Biochemist: The target is a glutaredoxin-like protein from a fungus of uncertain classification, and the binder is a nanobody.

Target sequence: MAFRSARHVVTLFTKAGQCSLCDEAKHALLRLRKQVDFELKEVDILERENAEFRRLYQYDIPVIHVNGKPAQKHRVVEEKLYRLLTQS

Starting nanobody: QVQLQESGGGLVQAGGSLRLTCALSERRSIYTQLGWFRQPPGKEREFVASLIVIVGRTHYTDSVKGRFTISRDNAENTLYLQMNSLKTEDTAVYYCAAQVLLLDGDPETAEYWGQGTQVTVSS

Where is the site?

Structural biologist: It spans the target's N-terminal segment, a stretch of strands including V9, E39 and K41, a helix bearing F53 and L56, and the region from N67 to P70. Numbering is sequential along each chain, with no antibody scheme. All structures and effects on binding are computed, not measured.

Biochemist: The first design has L101→Q in CDR3, where the leucine rests against target L56 and P70. What happens?

Structural biologist: The change is predicted to diminish binding. No reliable pose emerges, but a polar amide is probably a poor partner for those nonpolar side chains. The starting nanobody remains the template, the best design so far.

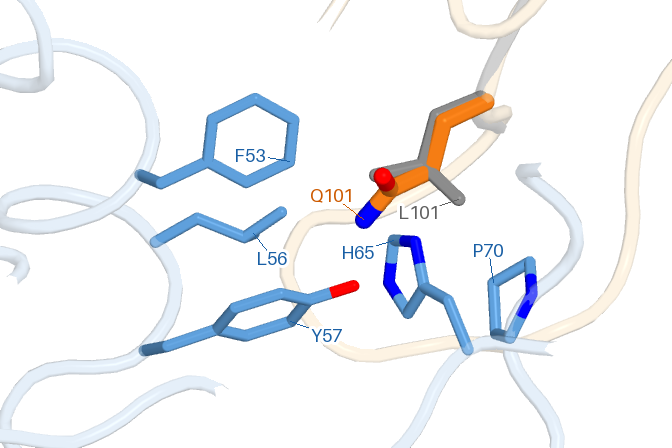
L101→Q overlaid on the template's pose near target L56 and P70, with the old side chain gray, the new one orange and target residues blue. Each close-up shows one of several predicted models, with close polar atoms joined by dashes; only those that persist from model to model count as bonds in the text.

Biochemist: What about Q33→D with P107→W? In CDR1, Q33 touches target F3 and hydrogen-bonds to the backbone of N67, while P107 in CDR3 meets target P70.

Structural biologist: Predicted binding diminishes sharply, and the complex cannot be modelled with confidence. Aspartate may be too short for that hydrogen bond, or tryptophan too bulky, but the effects cannot be separated here.

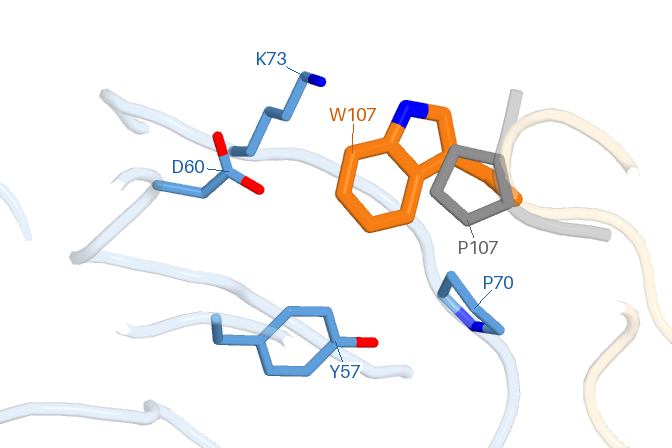
P107→W overlaid on the template's pose, near target Y57, P70 and K73.

Biochemist: Next come G35→P and S50→W. Binder G35 grazes target F3, while S50 in CDR2 contacts F3 and hydrogen-bonds to the backbone of target R4.

Structural biologist: Together they are predicted to diminish binding greatly. With no dependable pose, I can only infer that tryptophan crowds the target's N-terminal segment, or that proline distorts the nanobody strand beneath it.

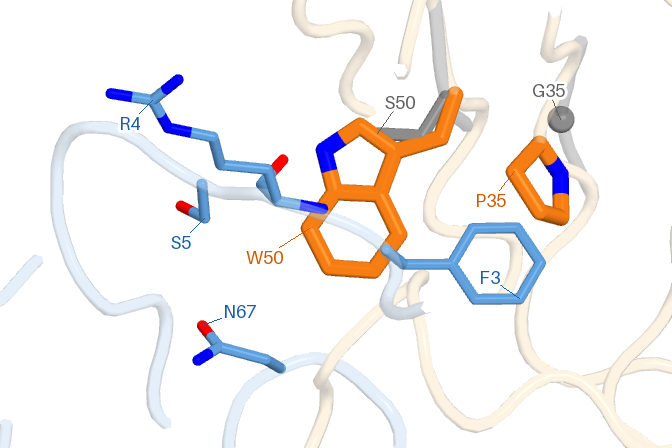
S50→W and G35→P superimposed on the template's pose, with target F3, R4, S5 and N67.

Biochemist: How does L101→V fare, replacing the leucine beside target L56 and P70?

Structural biologist: It is expected to diminish binding, and its placement is uncertain. Valine is nonpolar but a carbon smaller, so this position seems to need reach as well as hydrophobicity.

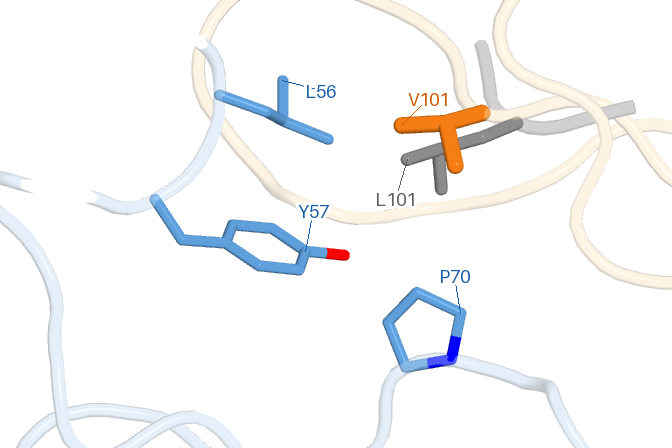
L101→V with target L56, Y57 and P70.

Biochemist: Also in CDR3, L103 lies against target L56, and T109 only brushes target K69 and P70. What do L103→M and T109→E do?

Structural biologist: They are predicted to diminish binding substantially, leaving no trustworthy pose. Glutamate might have paired with target K69, so the old contacts offer no clear explanation, and neither change can be blamed alone.

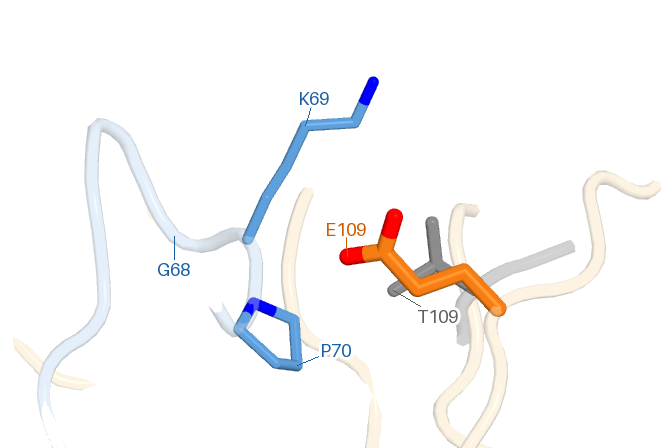
T109→E with target G68, K69 and P70.

Biochemist: And P107→L by itself, at the proline touching target P70?

Structural biologist: Computed binding is greatly diminished, with the new contacts unresolved. Proline restricts the backbone and may hold CDR3 in shape, which neither leucine nor the earlier tryptophan could do in the same way.

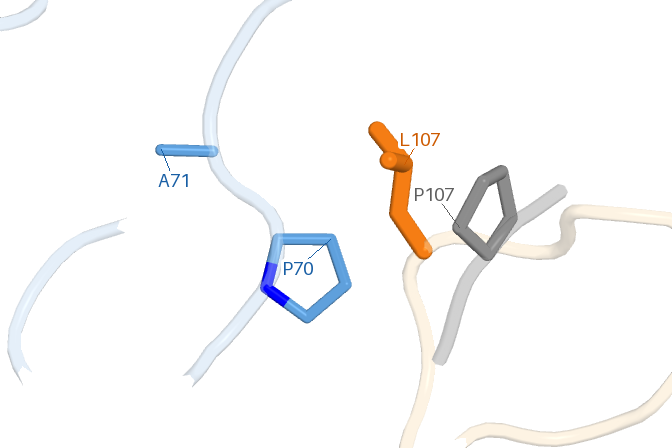
P107→L placed on the template's pose, beside target P70 and A71.

Biochemist: In CDR2, R57 forms a salt bridge with target E39 and lies close to target K41. What does R57→T do?

Structural biologist: It is predicted to boost binding, and this design becomes the template. T57 gives up the salt bridge and settles against target V9. Relief of the repulsion from K41, together with a small nonpolar contact, plausibly outweighs the lost charge pair.

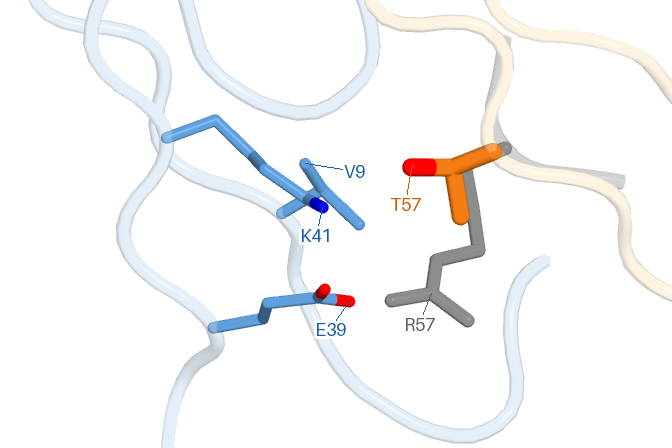
R57→T with target V9, E39 and K41.

Biochemist: On that template, consider Q33→K and L103→F. The glutamine contacts target F3 and the N67 backbone, and the leucine contacts target L56.

Structural biologist: The pair strongly diminishes predicted binding and yields no convincing pose. Like the earlier design with aspartate, this one puts a charge at binder position 33, hinting that the neutral amide matters, though each carries another change that could be responsible.

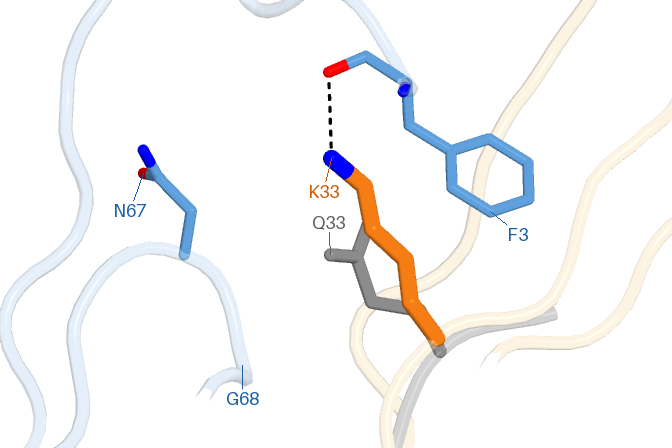
Q33→K with target F3, N67 and G68.

Biochemist: I54 in CDR2 nestles among target F13, V43 and F53. What follows from I54→P?

Structural biologist: A boost in predicted binding, so P54 joins T57 in the template. Proline touches the same hydrophobic residues, and binder T32 gains a hydrogen bond to the backbone of target G68. The ring may steady CDR2 while still covering the patch.

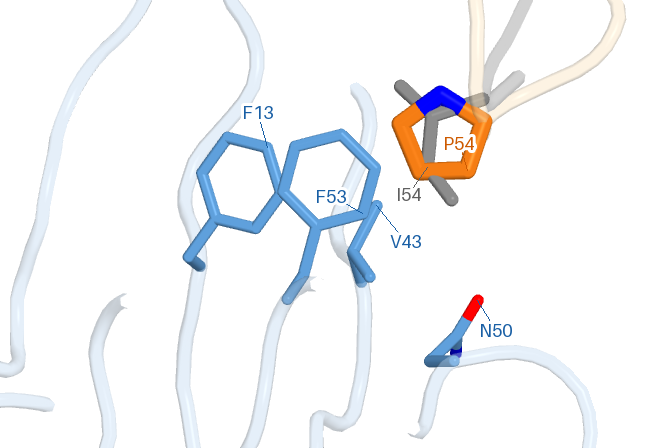
I54→P with target F13, V43, N50 and F53.

Biochemist: What about D106→G? That CDR3 aspartate makes no lasting contact with the target.

Structural biologist: Binding is predicted to diminish steeply. Glycine makes no lasting contact either, but the pose shifts: binder T32 loses its hydrogen bond to target G68, and binder Q99 and T109 leave target K69. Glycine's flexibility may loosen the loop, so a residue can matter without touching the target.

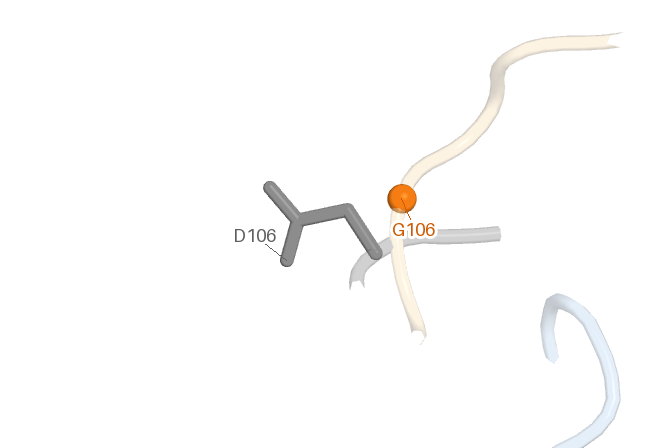
D106→G, with the template laid onto the new pose and no target residue near enough to draw.

Biochemist: Another design combines L101→I and T109→V. In this template, L101 meets target L56 and P70, and T109 leans on target K69.

Structural biologist: Predicted binding is about the same, so the template stays. Both new side chains keep those partners, although binder Q99 loses target K69 and binder E111 loses target F3. Isoleucine probably supplies the nonpolar bulk that glutamine and valine lack at 101.

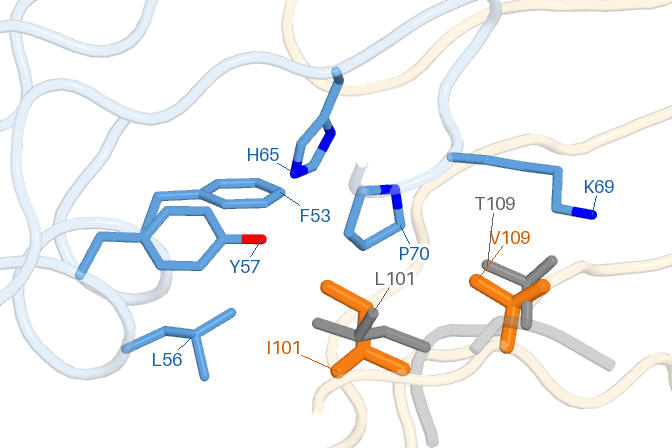
L101→I and T109→V with target L56, K69 and P70.

Biochemist: At the base of CDR3, A97 touches target F3. How does A97→G turn out?

Structural biologist: It is predicted to diminish binding. Glycine has no steady partner on the target, and the nanobody adopts a different pose. The alanine methyl may help seat F3, or alanine may simply keep the backbone firmer.

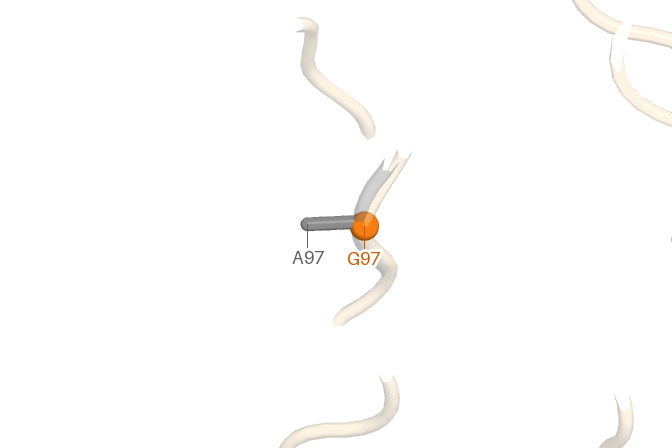
A97→G, with the template superimposed on the new pose and no target residue within drawing range.

Biochemist: Now take Y31→I with E111→V. Y31 in CDR1 skims target F53, and E111 in CDR3 lies against target F3.

Structural biologist: This pair is predicted to boost binding, and both changes enter the template. I31 still only skims F53, and V111 keeps the contact with F3. Binder F37 picks up target A2 and binder S50 picks up F3, while binder A97, P107 and T109 lose target F3, P70 and K69, respectively. Valine plausibly suits an aromatic ring better than a charged glutamate does, but this design cannot show which change is responsible.

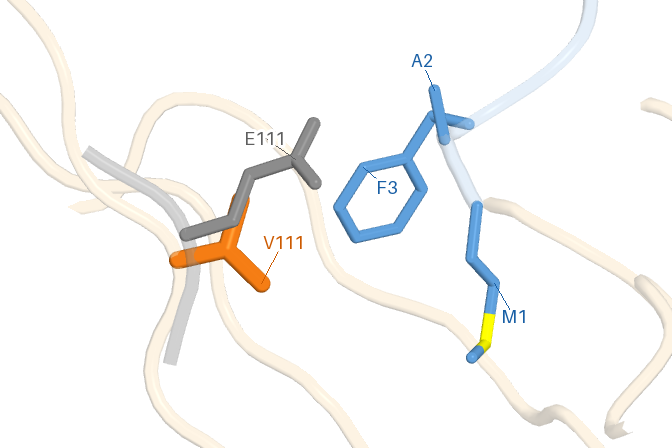
E111→V with target M1, A2 and F3.

Biochemist: Binder L101 now rests on just P70 of the target. What does L101→I do alone?

Structural biologist: It leaves expected binding essentially unchanged and is not kept. I101 retains P70, again suggesting that either isomer fits. Elsewhere, binder V55 loses touch with target T11.

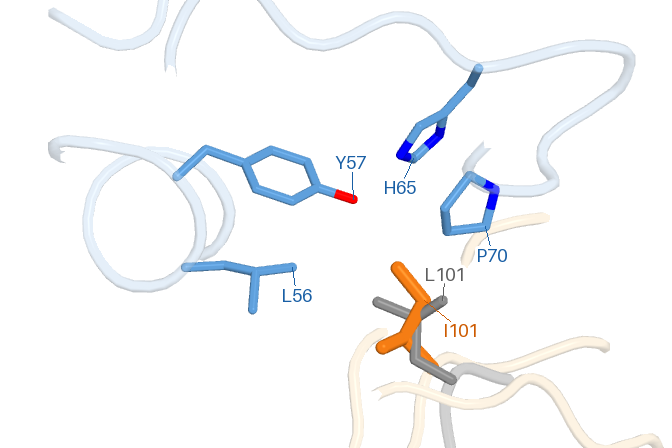
L101→I with target L56, Y57, H65 and P70.

Biochemist: And I52→L in CDR2, where isoleucine sits against target V9 and N67?

Structural biologist: Modelled binding holds level, and the template keeps I52. Leucine reaches the same residues, presumably because it is equally large and nonpolar. Binder F47 loses target R4 and binder T57 loses V9, at little apparent cost.

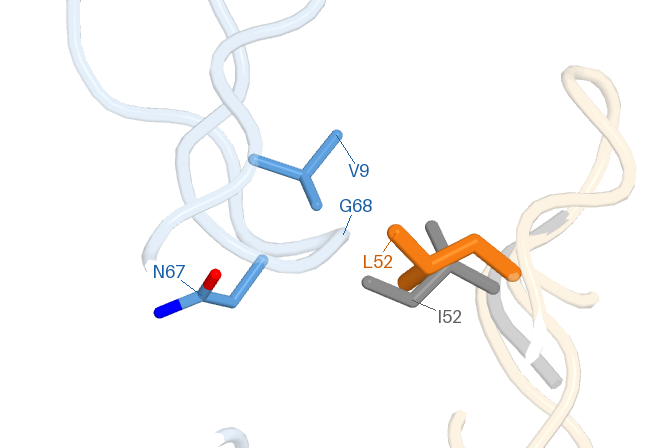
I52→L with target V9, N67 and G68.

Biochemist: What does G35→W do, at the CDR1 glycine that lightly touches target F3?

Structural biologist: It is predicted to diminish binding severely, with no credible pose. Tryptophan probably takes up space that F3 needs. The earlier design with proline here also fits a preference for glycine, though it carries a second change.

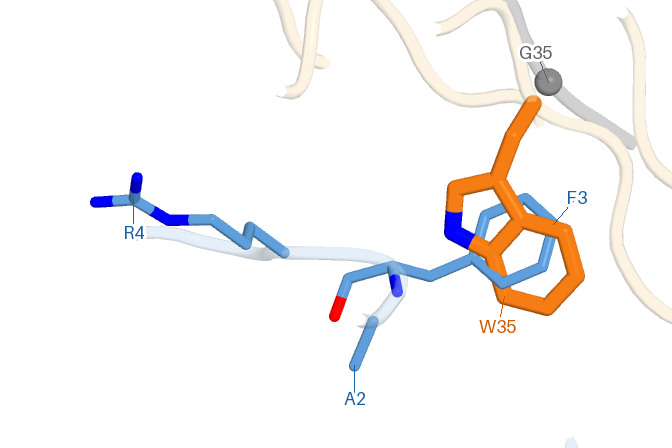
G35→W overlaid on the template's pose, with target A2, F3 and R4.

Biochemist: What if I52→L and L101→I come together? In the template, binder I52 touches target V9 and N67, and binder L101 touches target P70.

Structural biologist: They are predicted neither to boost nor to diminish binding appreciably, so neither is carried forward. Both keep their partners, while binder F47, V55 and T57 lose the same contacts as in the single changes. The two swaps seem tolerated without reinforcing each other.

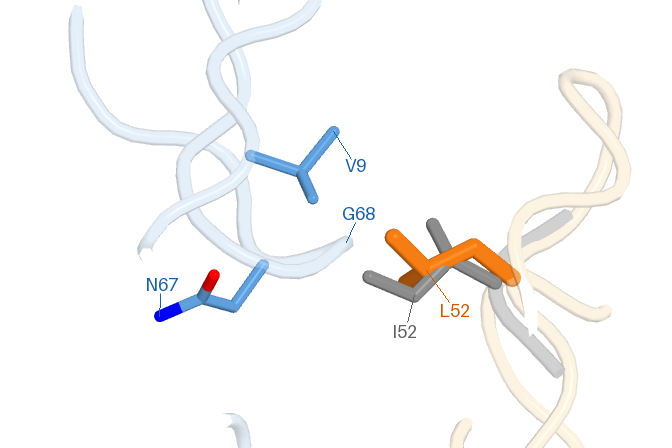
I52→L in the paired design, with target V9, N67 and G68.

Biochemist: Which design comes out best overall?

Structural biologist: The one carrying Y31→I, I54→P, R57→T and E111→V. Together they are predicted to boost binding greatly over the start, and the interface is modelled with confidence.

Final nanobody: QVQLQESGGGLVQAGGSLRLTCALSERRSIITQLGWFRQPPGKEREFVASLIVPVGTTHYTDSVKGRFTISRDNAENTLYLQMNSLKTEDTAVYYCAAQVLLLDGDPETAVYWGQGTQVTVSS

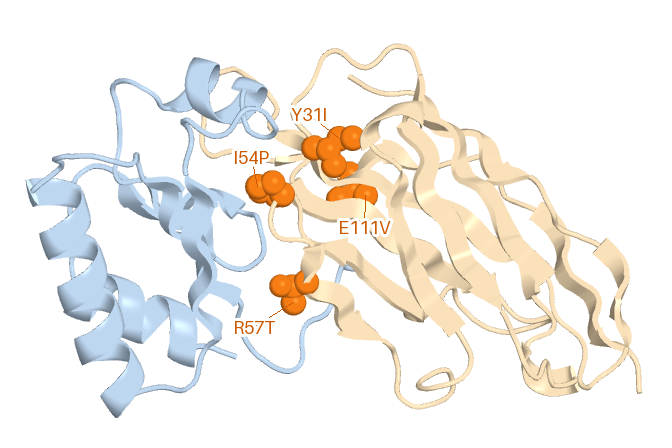
The whole final complex, with the target pale blue, the binder pale orange and the changed side chains as orange spheres.

Biochemist: So what does this target want from a binder?

Structural biologist: The predictions favor an uncharged cradle for target F3, formed by binder Q33, F37, S50, Q99 and V111, with glycine left at 35 and alanine at 97. Framework F37, R45 and W113 cover target M1, and binder Q33 and H59 hydrogen-bond to target N67 and S5, respectively.

In CDR2, they favor proline at 54 against target F13, V43 and F53, threonine over arginine at 57, and isoleucine or leucine at 52. Binder I30 covers the target helix, beside a salt bridge from binder R27 to target E52. In CDR3, position 101 suits leucine or isoleucine against target P70.

They disfavor a smaller or polar residue at binder 101, bulk at 35, glycine at 97 or 106, and replacing P107. Charge at 33, tryptophan at 50 and substitutions at 103 also look risky, though those appear only in paired changes.